Scientist: The target is a putative 2-succinyl-6-hydroxy-2,4-cyclohexadiene-1-carboxylate synthase from Secundilactobacillus.

Target sequence: MKITTQTSQINVSHSGNGAPIWVLLHGFMGTEIDFEWLKPRLSGSVICPDLLGHGATVTQPETAFSMANQVEALHDMLGQLYPQNVTYNVVGYSMGGRVAIAFAAQYPDLIAHLFVESGRPGLASAQERADRQAHDAQLATQLETTGLTNFVDRWEALPLFATQRNLPAETQQRVRAGRLAQAPQLLAKSLREMGTGSQPDYWSSLATFTFPVTLITGQQDEKFTKLADAMMTTLPNAQHRVVTNAGHNVHLEQPEAFLDILTGGD

Starting minibinder: MREYTLSEVLSDVAFILVMEFDDDPVDEEGIDKAYEFYEEAVAYIRENGDSYPDELSREEFKRELEEFFRR

Computed backbone of the complex, before any changes:
């Protein structure tokens, strides 16, 4: 379905009814389809939007794809779906994890439980942000000039995507189709304007997260496991779940363990 | 049969790390992961019957990847 916000026509998948209300945020180059398998497995309402620059979401050309605008688009969309006072279980993967942290920092009273899968609050050093922004801008230019098709065709067979090859063929086809349907110019704009170096640093905001936070990382992803451990030193009400036999994309590589973390809690 | 250039392989490795891993390929841990993907990419290119003439050591790869991002 499409929800009209002040800046966008947000494409949203909506299933179920009542509480809890789940908001599932995809990673870069993802869409609402990435969490389709979760919809029948979660009780309550499940909301999966296409983020700015992604999927079937259409945004006014003059609107920047900043983290601030992404957060406000989500807030506007959710407020239209749930005009009453409600709270959300927000789940974000990678880029979507950065969005989830930013949303929770701006709207802490809307958070029932924050789940961050392989996400980070940003880069603490101004030099790190500047360096990353420059690297992202270079790759964004490459996206604009070469597109996605040759990349997707060349590299889907690599070990990086090996866990995706174990998915049912129909699911693999949907994932591939979702990647290829994206507009390279809009993905490039997202990378430039909401990339890890281009967003605000939310490290200091973590101390204000009094709601439950669950950090989810794969054991094989040493970098993001260490980042989550560092976040744990600041988060006042959090746990870190490290999933064995999983790398960066835990929900894809160990889907049952991921689901158990969301639903089994502690 | 295709012939791949160093620039194409570096671009693809860097793109994978940023897009799929939300990672900076030129930080210390990023370079190690980038080199692993570079080696896998070269092996895959050759297994498909395509060619890639440049085989870089880790230190040569690090230098080339850092230089790629300066341009």
């Amino acid at each position: 379905m499409k929800i009209t916000t002040q800046t966008s026509q947000i494409n949203v998948s909506h299933s179920g009814n009542g509480a809890p209300i789940w908001v599932l945020l995809h990673g870069f180059m993802g869409t609402e389809i990435d969490f389709e398998w979760l919809k029948p497995r979660l009780s309550g309402s499940v909301i999966c939007p296409d983020l700015l620059g992604h999927g079937a979401t259409v945004t006014q050309p003059e609107t920047a794809f900043s983290m601030a605008n992404q957060v406000e688009a989500l807030h506007d969309m959710l407020g239209q779906l749930y005009p009453q006072n409600v709270t959300y279980n927000v789940v974000g993967y990678s880029m979507g994890g950065r969005v989830a942290i930013a949303f929770a920092a701006q709207y802490p009273d809307l958070i029932a439980h924050l789940f961050v899968e392989s996400g980070r609050p940003g880069l603490a050093s101004a030099q790190e942000r500047a360096d990353r922004q420059a690297h992202d801008a270079q790759l964004a230019t490459q996206l604009e000039t070469t597109g996605l098709t040759n990349f997707v065709d060349r590299w889907e067979a690599l070990p990086l995507f090996a866990t995706q090859r174990n998915l049912p063929a129909e699911t693999q086809q949907r994932v591939r189709a979702g990647r290829l349907a994206q507009a390279p110019q809009l993905l490039a704009k997202s990378l430039r304007e909401m990339g890890t170096g281009s967003q605000p640093d939310y490290w200091s905001s973590l101390a204000t997260f009094t709601f439950p936070v669950t950090l989810i990382t794969g054991q094989q992803d040493e970098k993001f496991t260490k980042l989550a451990d560092a976040m744990m030193t600041t988060l006042p009400n959090a746990q870190h779940r490290v999933v064995t036999n999983a790398g960066h994309n835990v929900h894809l590589e160990q889907p049952e363990a991921f689901l158990d973390i969301l639903t089994g809690g502690d | 049969m295709r012939e791949y250039t160093l620039s194409e392989v570096l671009s693809d490795v860097a793109f994978i790390l940023v897009m799929e891993f939300d990672d900076d390929p030129v930080d210390e841990e990023g370079i190690d992961k980038a080199y692993e993907f570079y080696e896998e990419a070269v092996a895959y290119i050759r297994e498909n019957g395509d060619s890639y003439p440049d085989e870089l050591s880790r230190e040569e790869f690090k230098r080339e990847l850092e230089e790629f991002f300066r341009r």

Colleague: All structures and binding outcomes here are computed, with no experiment behind them.

Scientist: What happens with E to V at binder position 20 and E to M at 40?

Colleague: Predicted affinity falls sharply. In the starting design, our template, helix 1's E20 touches target F161 and forms a salt bridge with target R179, while helix 2's E40 rests on target P159. The mutant has no reliable pose, so neither change can be singled out.

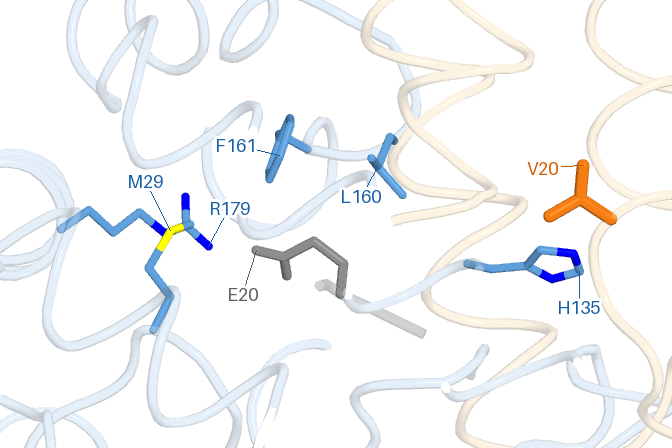
E to V at 20, overlaid on the template's pose near target M29, F161 and R179, with the old side chain gray, the new orange and target residues blue. Dashes in these pictures mark polar contacts in a single prediction; a bond that most other predictions lack is treated as absent in the text.

Scientist: How about E to M at 29, in helix 2?

Colleague: Predicted binding is about the same. A salt bridge to target K226 gives way to packing against target E222, K223 and K226, so that charge pair seems dispensable.

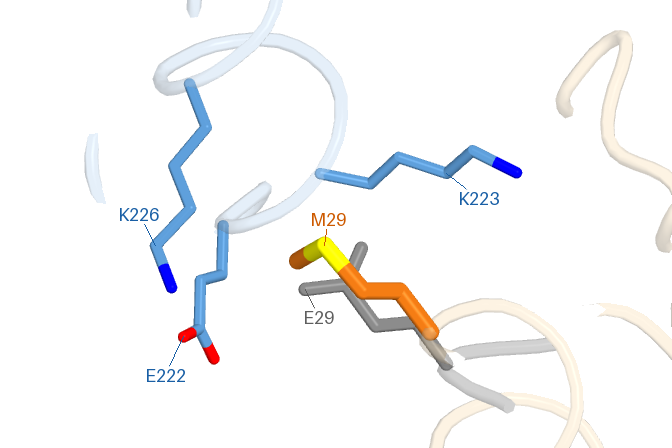
E to M at 29, with target E222, K223 and K226.

Scientist: And F to N at 15 with D to Y at 22?

Colleague: That is a far poorer predicted binder, with no trustworthy pose. Helix 1's F15 normally packs against target L143 and F151. The loop residue D22 pairs with target R98 and R132 and hydrogen bonds to target T196. Losing either the hydrophobic ring or the charge could be responsible.

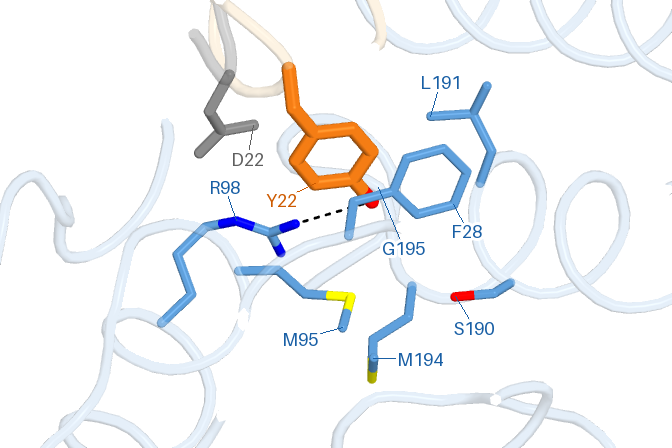
D to Y at 22, near target F28, M95 and R98.

Scientist: What about V to K at 26 and D to Q at 27, in that same loop?

Colleague: The pair is expected to hurt. Position 26 trades packing on target H135 for a salt bridge to target D131, while 27 loses its bridge to target K223. The new charge pair apparently doesn't cover the losses, and the template stays.

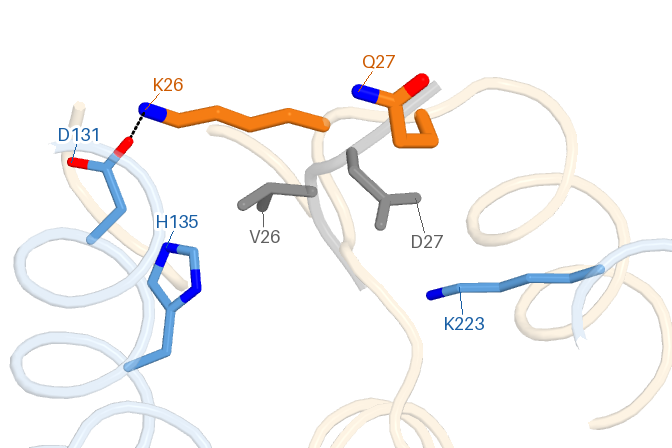
V to K at 26 and D to Q at 27, with target D131, H135 and K223.

Scientist: Take M to Y at 19, in helix 1.

Colleague: It is predicted to bind worse. Tyrosine keeps methionine's packing on target F28 and M29, and adds packing and a hydrogen bond with target R179. Those contacts don't explain the decline, though a hydroxyl may be awkward in this greasy patch.

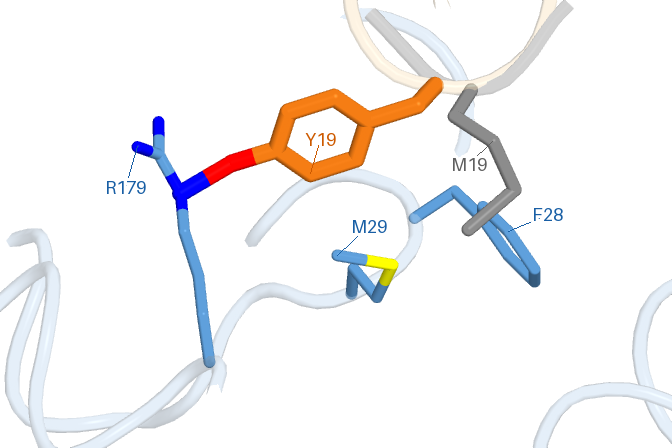
M to Y at 19, with target F28, M29 and R179.

Scientist: What does D to E at 22 do?

Colleague: It comes out behind in the prediction. Glutamate keeps the links to target R98 and T196 and reaches target S94, M95 and F224, but loses the salt bridge to target R132. The shorter aspartate seems better placed to engage both arginines.

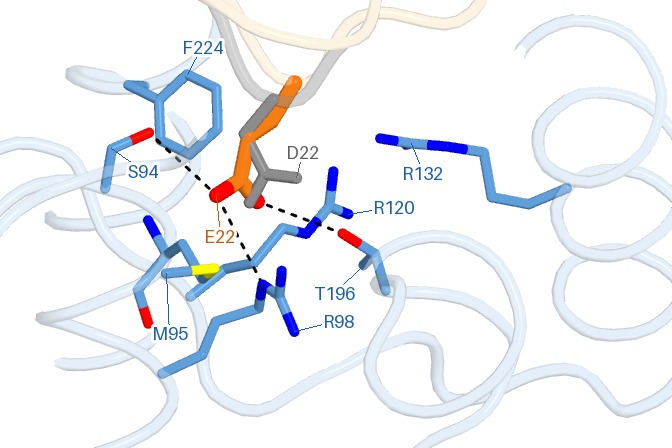
D to E at 22, among target S94, R98, R132 and T196.

Scientist: And V to G at 18 with E to A at 29?

Colleague: Predicted affinity falls. Position 18 stops packing on target L139, as does binder A14, though the glycine backbone hydrogen bonds to target R132. A29 makes no lasting contact. Glycine could also loosen helix 1, but the two effects aren't separated.

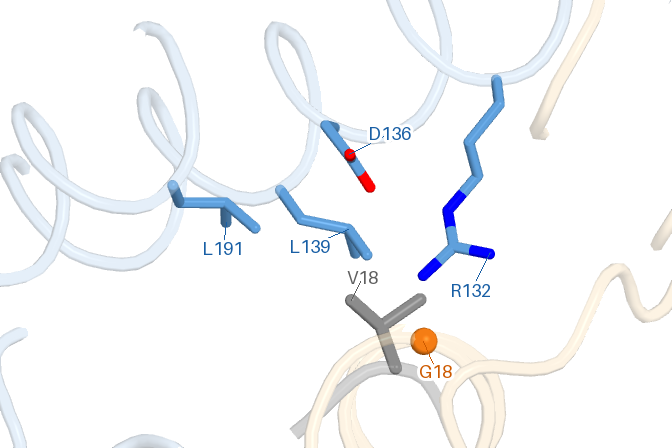
V to G at 18, near target R132, D136 and L139.

Scientist: How does G to S at 30 fare?

Colleague: It is a better predicted binder and becomes the template. Glycine has no stable target contact, whereas serine hydrogen bonds to target K223 and may also steady helix 2. The gain comes despite binder V26 leaving target H135 and binder E29 losing its bridge to target K226.

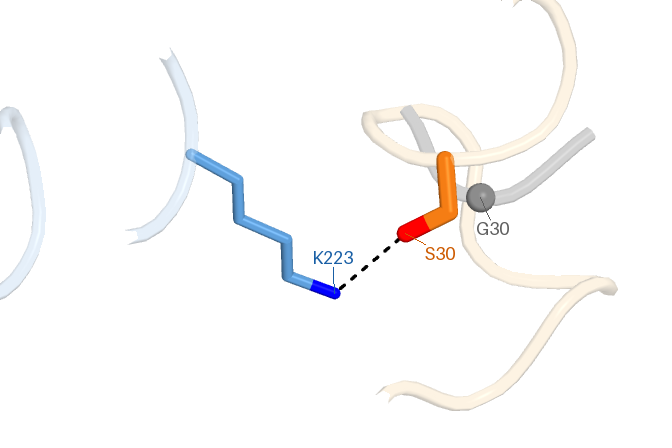
G to S at 30, with target K223.

Scientist: With S30 in place, what about E to Q at 40?

Colleague: The prediction hardly moves, so E40 stays. Glutamine still rests on target P159 but drops a hydrogen bond to the backbone of target L160. Binder E20 also swaps its bridge to target R179 for hydrogen bonds to target Y93 and H248, suggesting some freedom there.

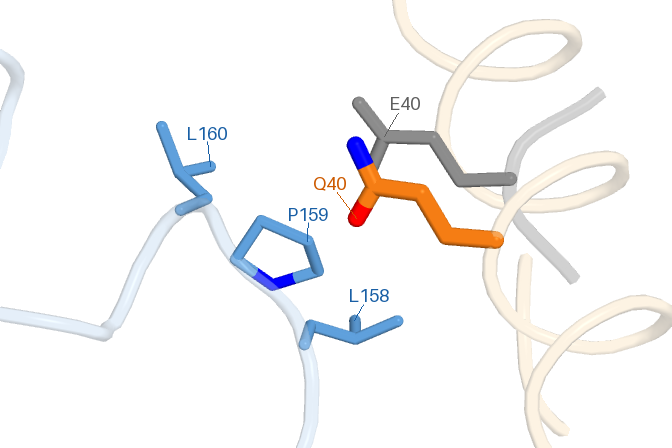
E to Q at 40, beside target L158, P159 and L160.

Scientist: What of M to K at 19 with S to W at 30?

Colleague: This mutant is predicted to bind much worse. Of methionine's target partners, F28, M29 and L143, lysine keeps only M29. Tryptophan packs on target K223 and F224 but gives up serine's hydrogen bond. A charge in a hydrophobic patch is a plausible cost, as is the added bulk at 30.

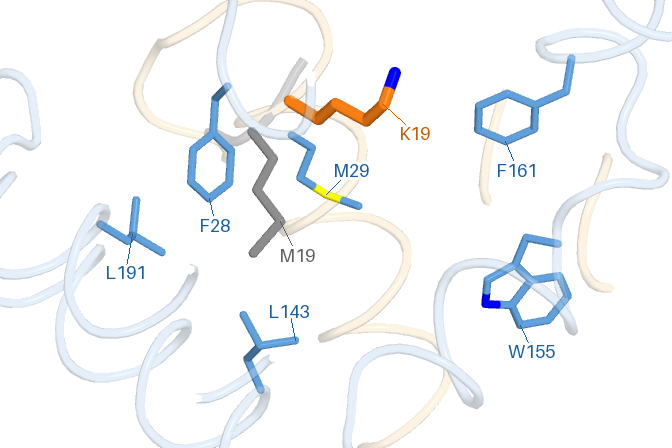
M to K at 19, near target F28, M29 and L143.

Scientist: And D to Y at 54?

Colleague: Predicted affinity is essentially unchanged. Neither side chain holds a target contact from this loop, so the ring has nothing evident to offer. The template stands.

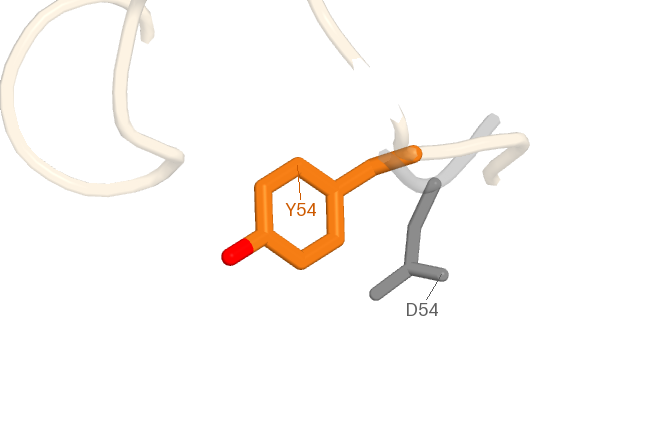
D to Y at 54, with no target residue close enough to draw.

Scientist: How about E to W at 29?

Colleague: That is expected to hurt. Glutamate only grazes target K223 in this template, while tryptophan packs on target K223 and K226. Methionine makes similar contacts at no predicted cost in the earlier template, so the large, rigid ring may be the difficulty.

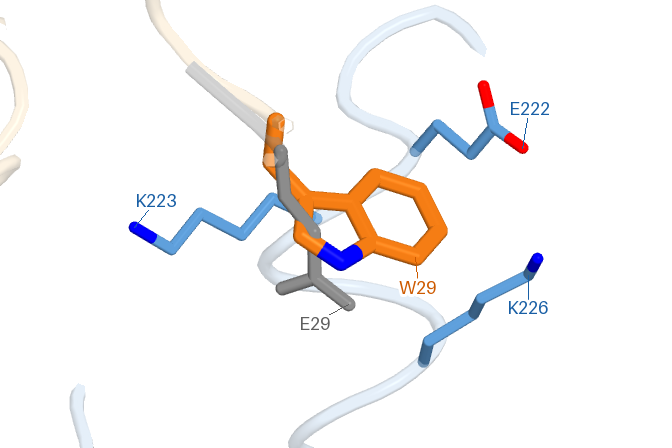
E to W at 29, with target E222, K223 and K226.

Scientist: What about Y to M at 44 and F to L at 69?

Colleague: They come out level in the prediction and aren't kept. On helix 2, position 44 shifts from target R154 and A157 to target W155, A157 and L158. On helix 3, leucine retains the packing on target H135 and L139. Neither site appears to require a ring.

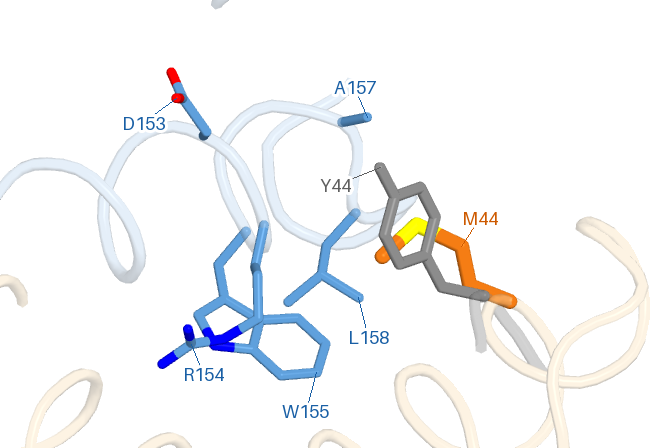
Y to M at 44, near target R154, W155, A157 and L158.

Scientist: And D to A at 23 with D to E at 24?

Colleague: The mutant falls far behind in the prediction. Alanine loses the salt bridge to target K223. Position 24 leaves target R132 and H135 to pair with target R120, landing near the like charge of target E128. Binder E20 also loses target R179. This loop probably depends on precisely placed acids.

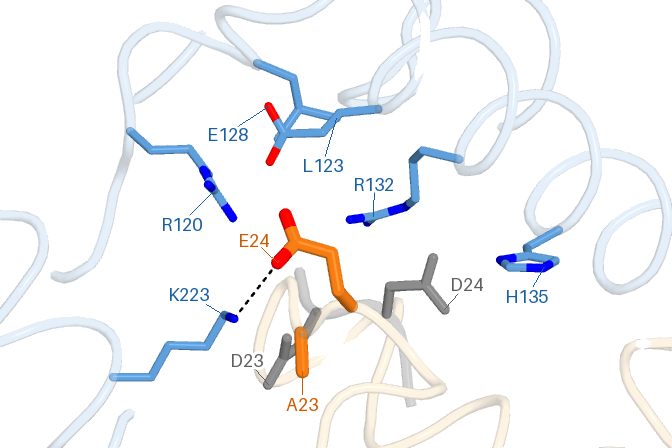
D to A at 23 and D to E at 24, with target R120, E128, R132, H135 and K223.

Scientist: What does A to V at 41 do?

Colleague: It makes no real difference to predicted binding. Valine packs against target L158, which alanine only brushes, but binder F21 loses a backbone hydrogen bond to target H248. The effects may cancel, and A41 remains.

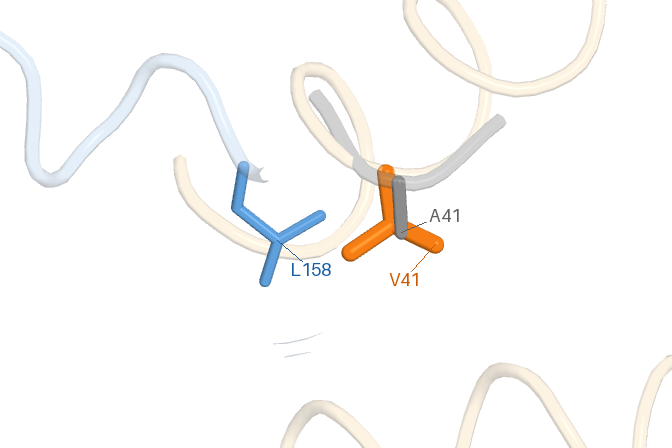
A to V at 41, with target L158.

Scientist: What about M to Y at 19 on the S30 template?

Colleague: Again it is a poorer predicted binder. Tyrosine keeps target F28 and M29 and exchanges target L143 for F151, while binder F21 loses its hydrogen bond to target H248. This time the hydroxyl makes no hydrogen bond to the target, which could make it costly to bury.

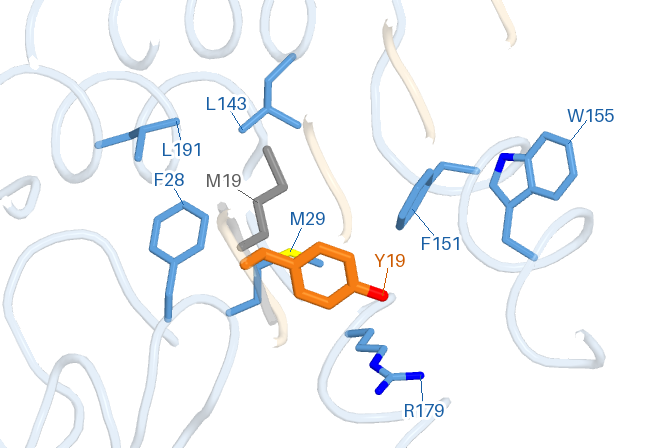
M to Y at 19, among target F28, M29, L143 and F151.

Scientist: And S to R at 11 with M to F at 19?

Colleague: Predicted affinity rises, and both enter the template. Phenylalanine keeps target F28, M29 and L143 and adds target F151. On the same helix, arginine replaces a hydrogen bond to target Q142 with packing on target Q142 and T146, despite the positive target R154 nearby.

Scientist: So does position 19 want a ring without a hydroxyl?

Colleague: That fits the results with tyrosine and lysine, but phenylalanine arrives together with R11, so the credit can't be divided.

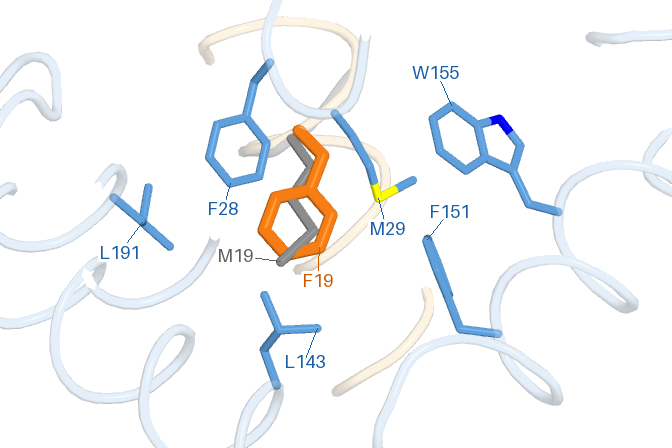
M to F at 19, among target F28, M29, L143 and F151.

Scientist: How about D to N at 12 with F to Y at 15?

Colleague: The pair comes out ahead in the prediction and is carried forward. Position 12 gives up target F151 and a salt bridge to target R154, and packs on target W155. Y15 keeps the packing on target L139, Q142 and F151, and hydrogen bonds to target T146 and the backbone of target Q142 and L143. Binder Y4 and V9 also gain contact with target W155. This hydroxyl has several partners, which may contribute, though neither change is isolated.

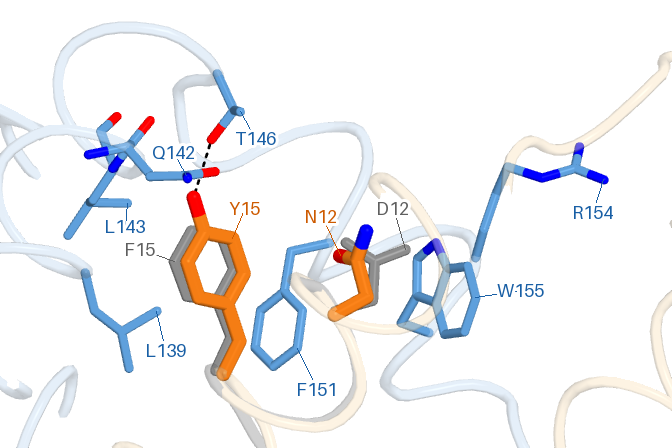
D to N at 12 and F to Y at 15, with target Q142, L143, T146, F151 and W155.

Scientist: Which design is best overall?

Colleague: That one, with R11, N12, Y15, F19 and S30. It is predicted to bind far better than the start, with a confidently modelled interface.

Final sequence: MREYTLSEVLRNVAYILVFEFDDDPVDEESIDKAYEFYEEAVAYIRENGDSYPDELSREEFKRELEEFFRR

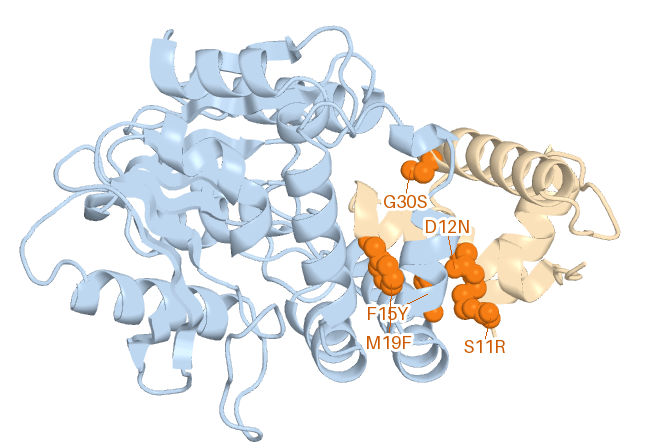
The final complex, with the target pale blue, the binder pale orange and the changed side chains as orange spheres.

Scientist: What does this target want from a binder?

Colleague: The predictions favor a helix with a hydrophobic face, followed by an acidic loop. On the helix, binder F19 covers target F28, M29, L143 and F151, binder V18 meets target L139, and binder Y15 combines packing with hydrogen bonds around target T146. Binder R11 and N12 flank them, on target Q142 and W155 respectively.

In the loop, they favor short acids: binder D22 with target R98 and R132, D24 with target H135, and D23 and D27 with target K223. A small polar serine at binder position 30 also engages that lysine. Binder positions 40, 41, 44, 54 and 69 look tolerant of the replacements tried.

The clearest things to avoid are tyrosine at 19, a longer acid at 22 and tryptophan at 29. Paired changes also argue against lysine at 19, glycine at 18, losing the ring at 15 and disturbing the loop's aspartates. Extra contacts alone don't reliably raise predicted affinity, so each side chain needs the size and polarity that suit its site.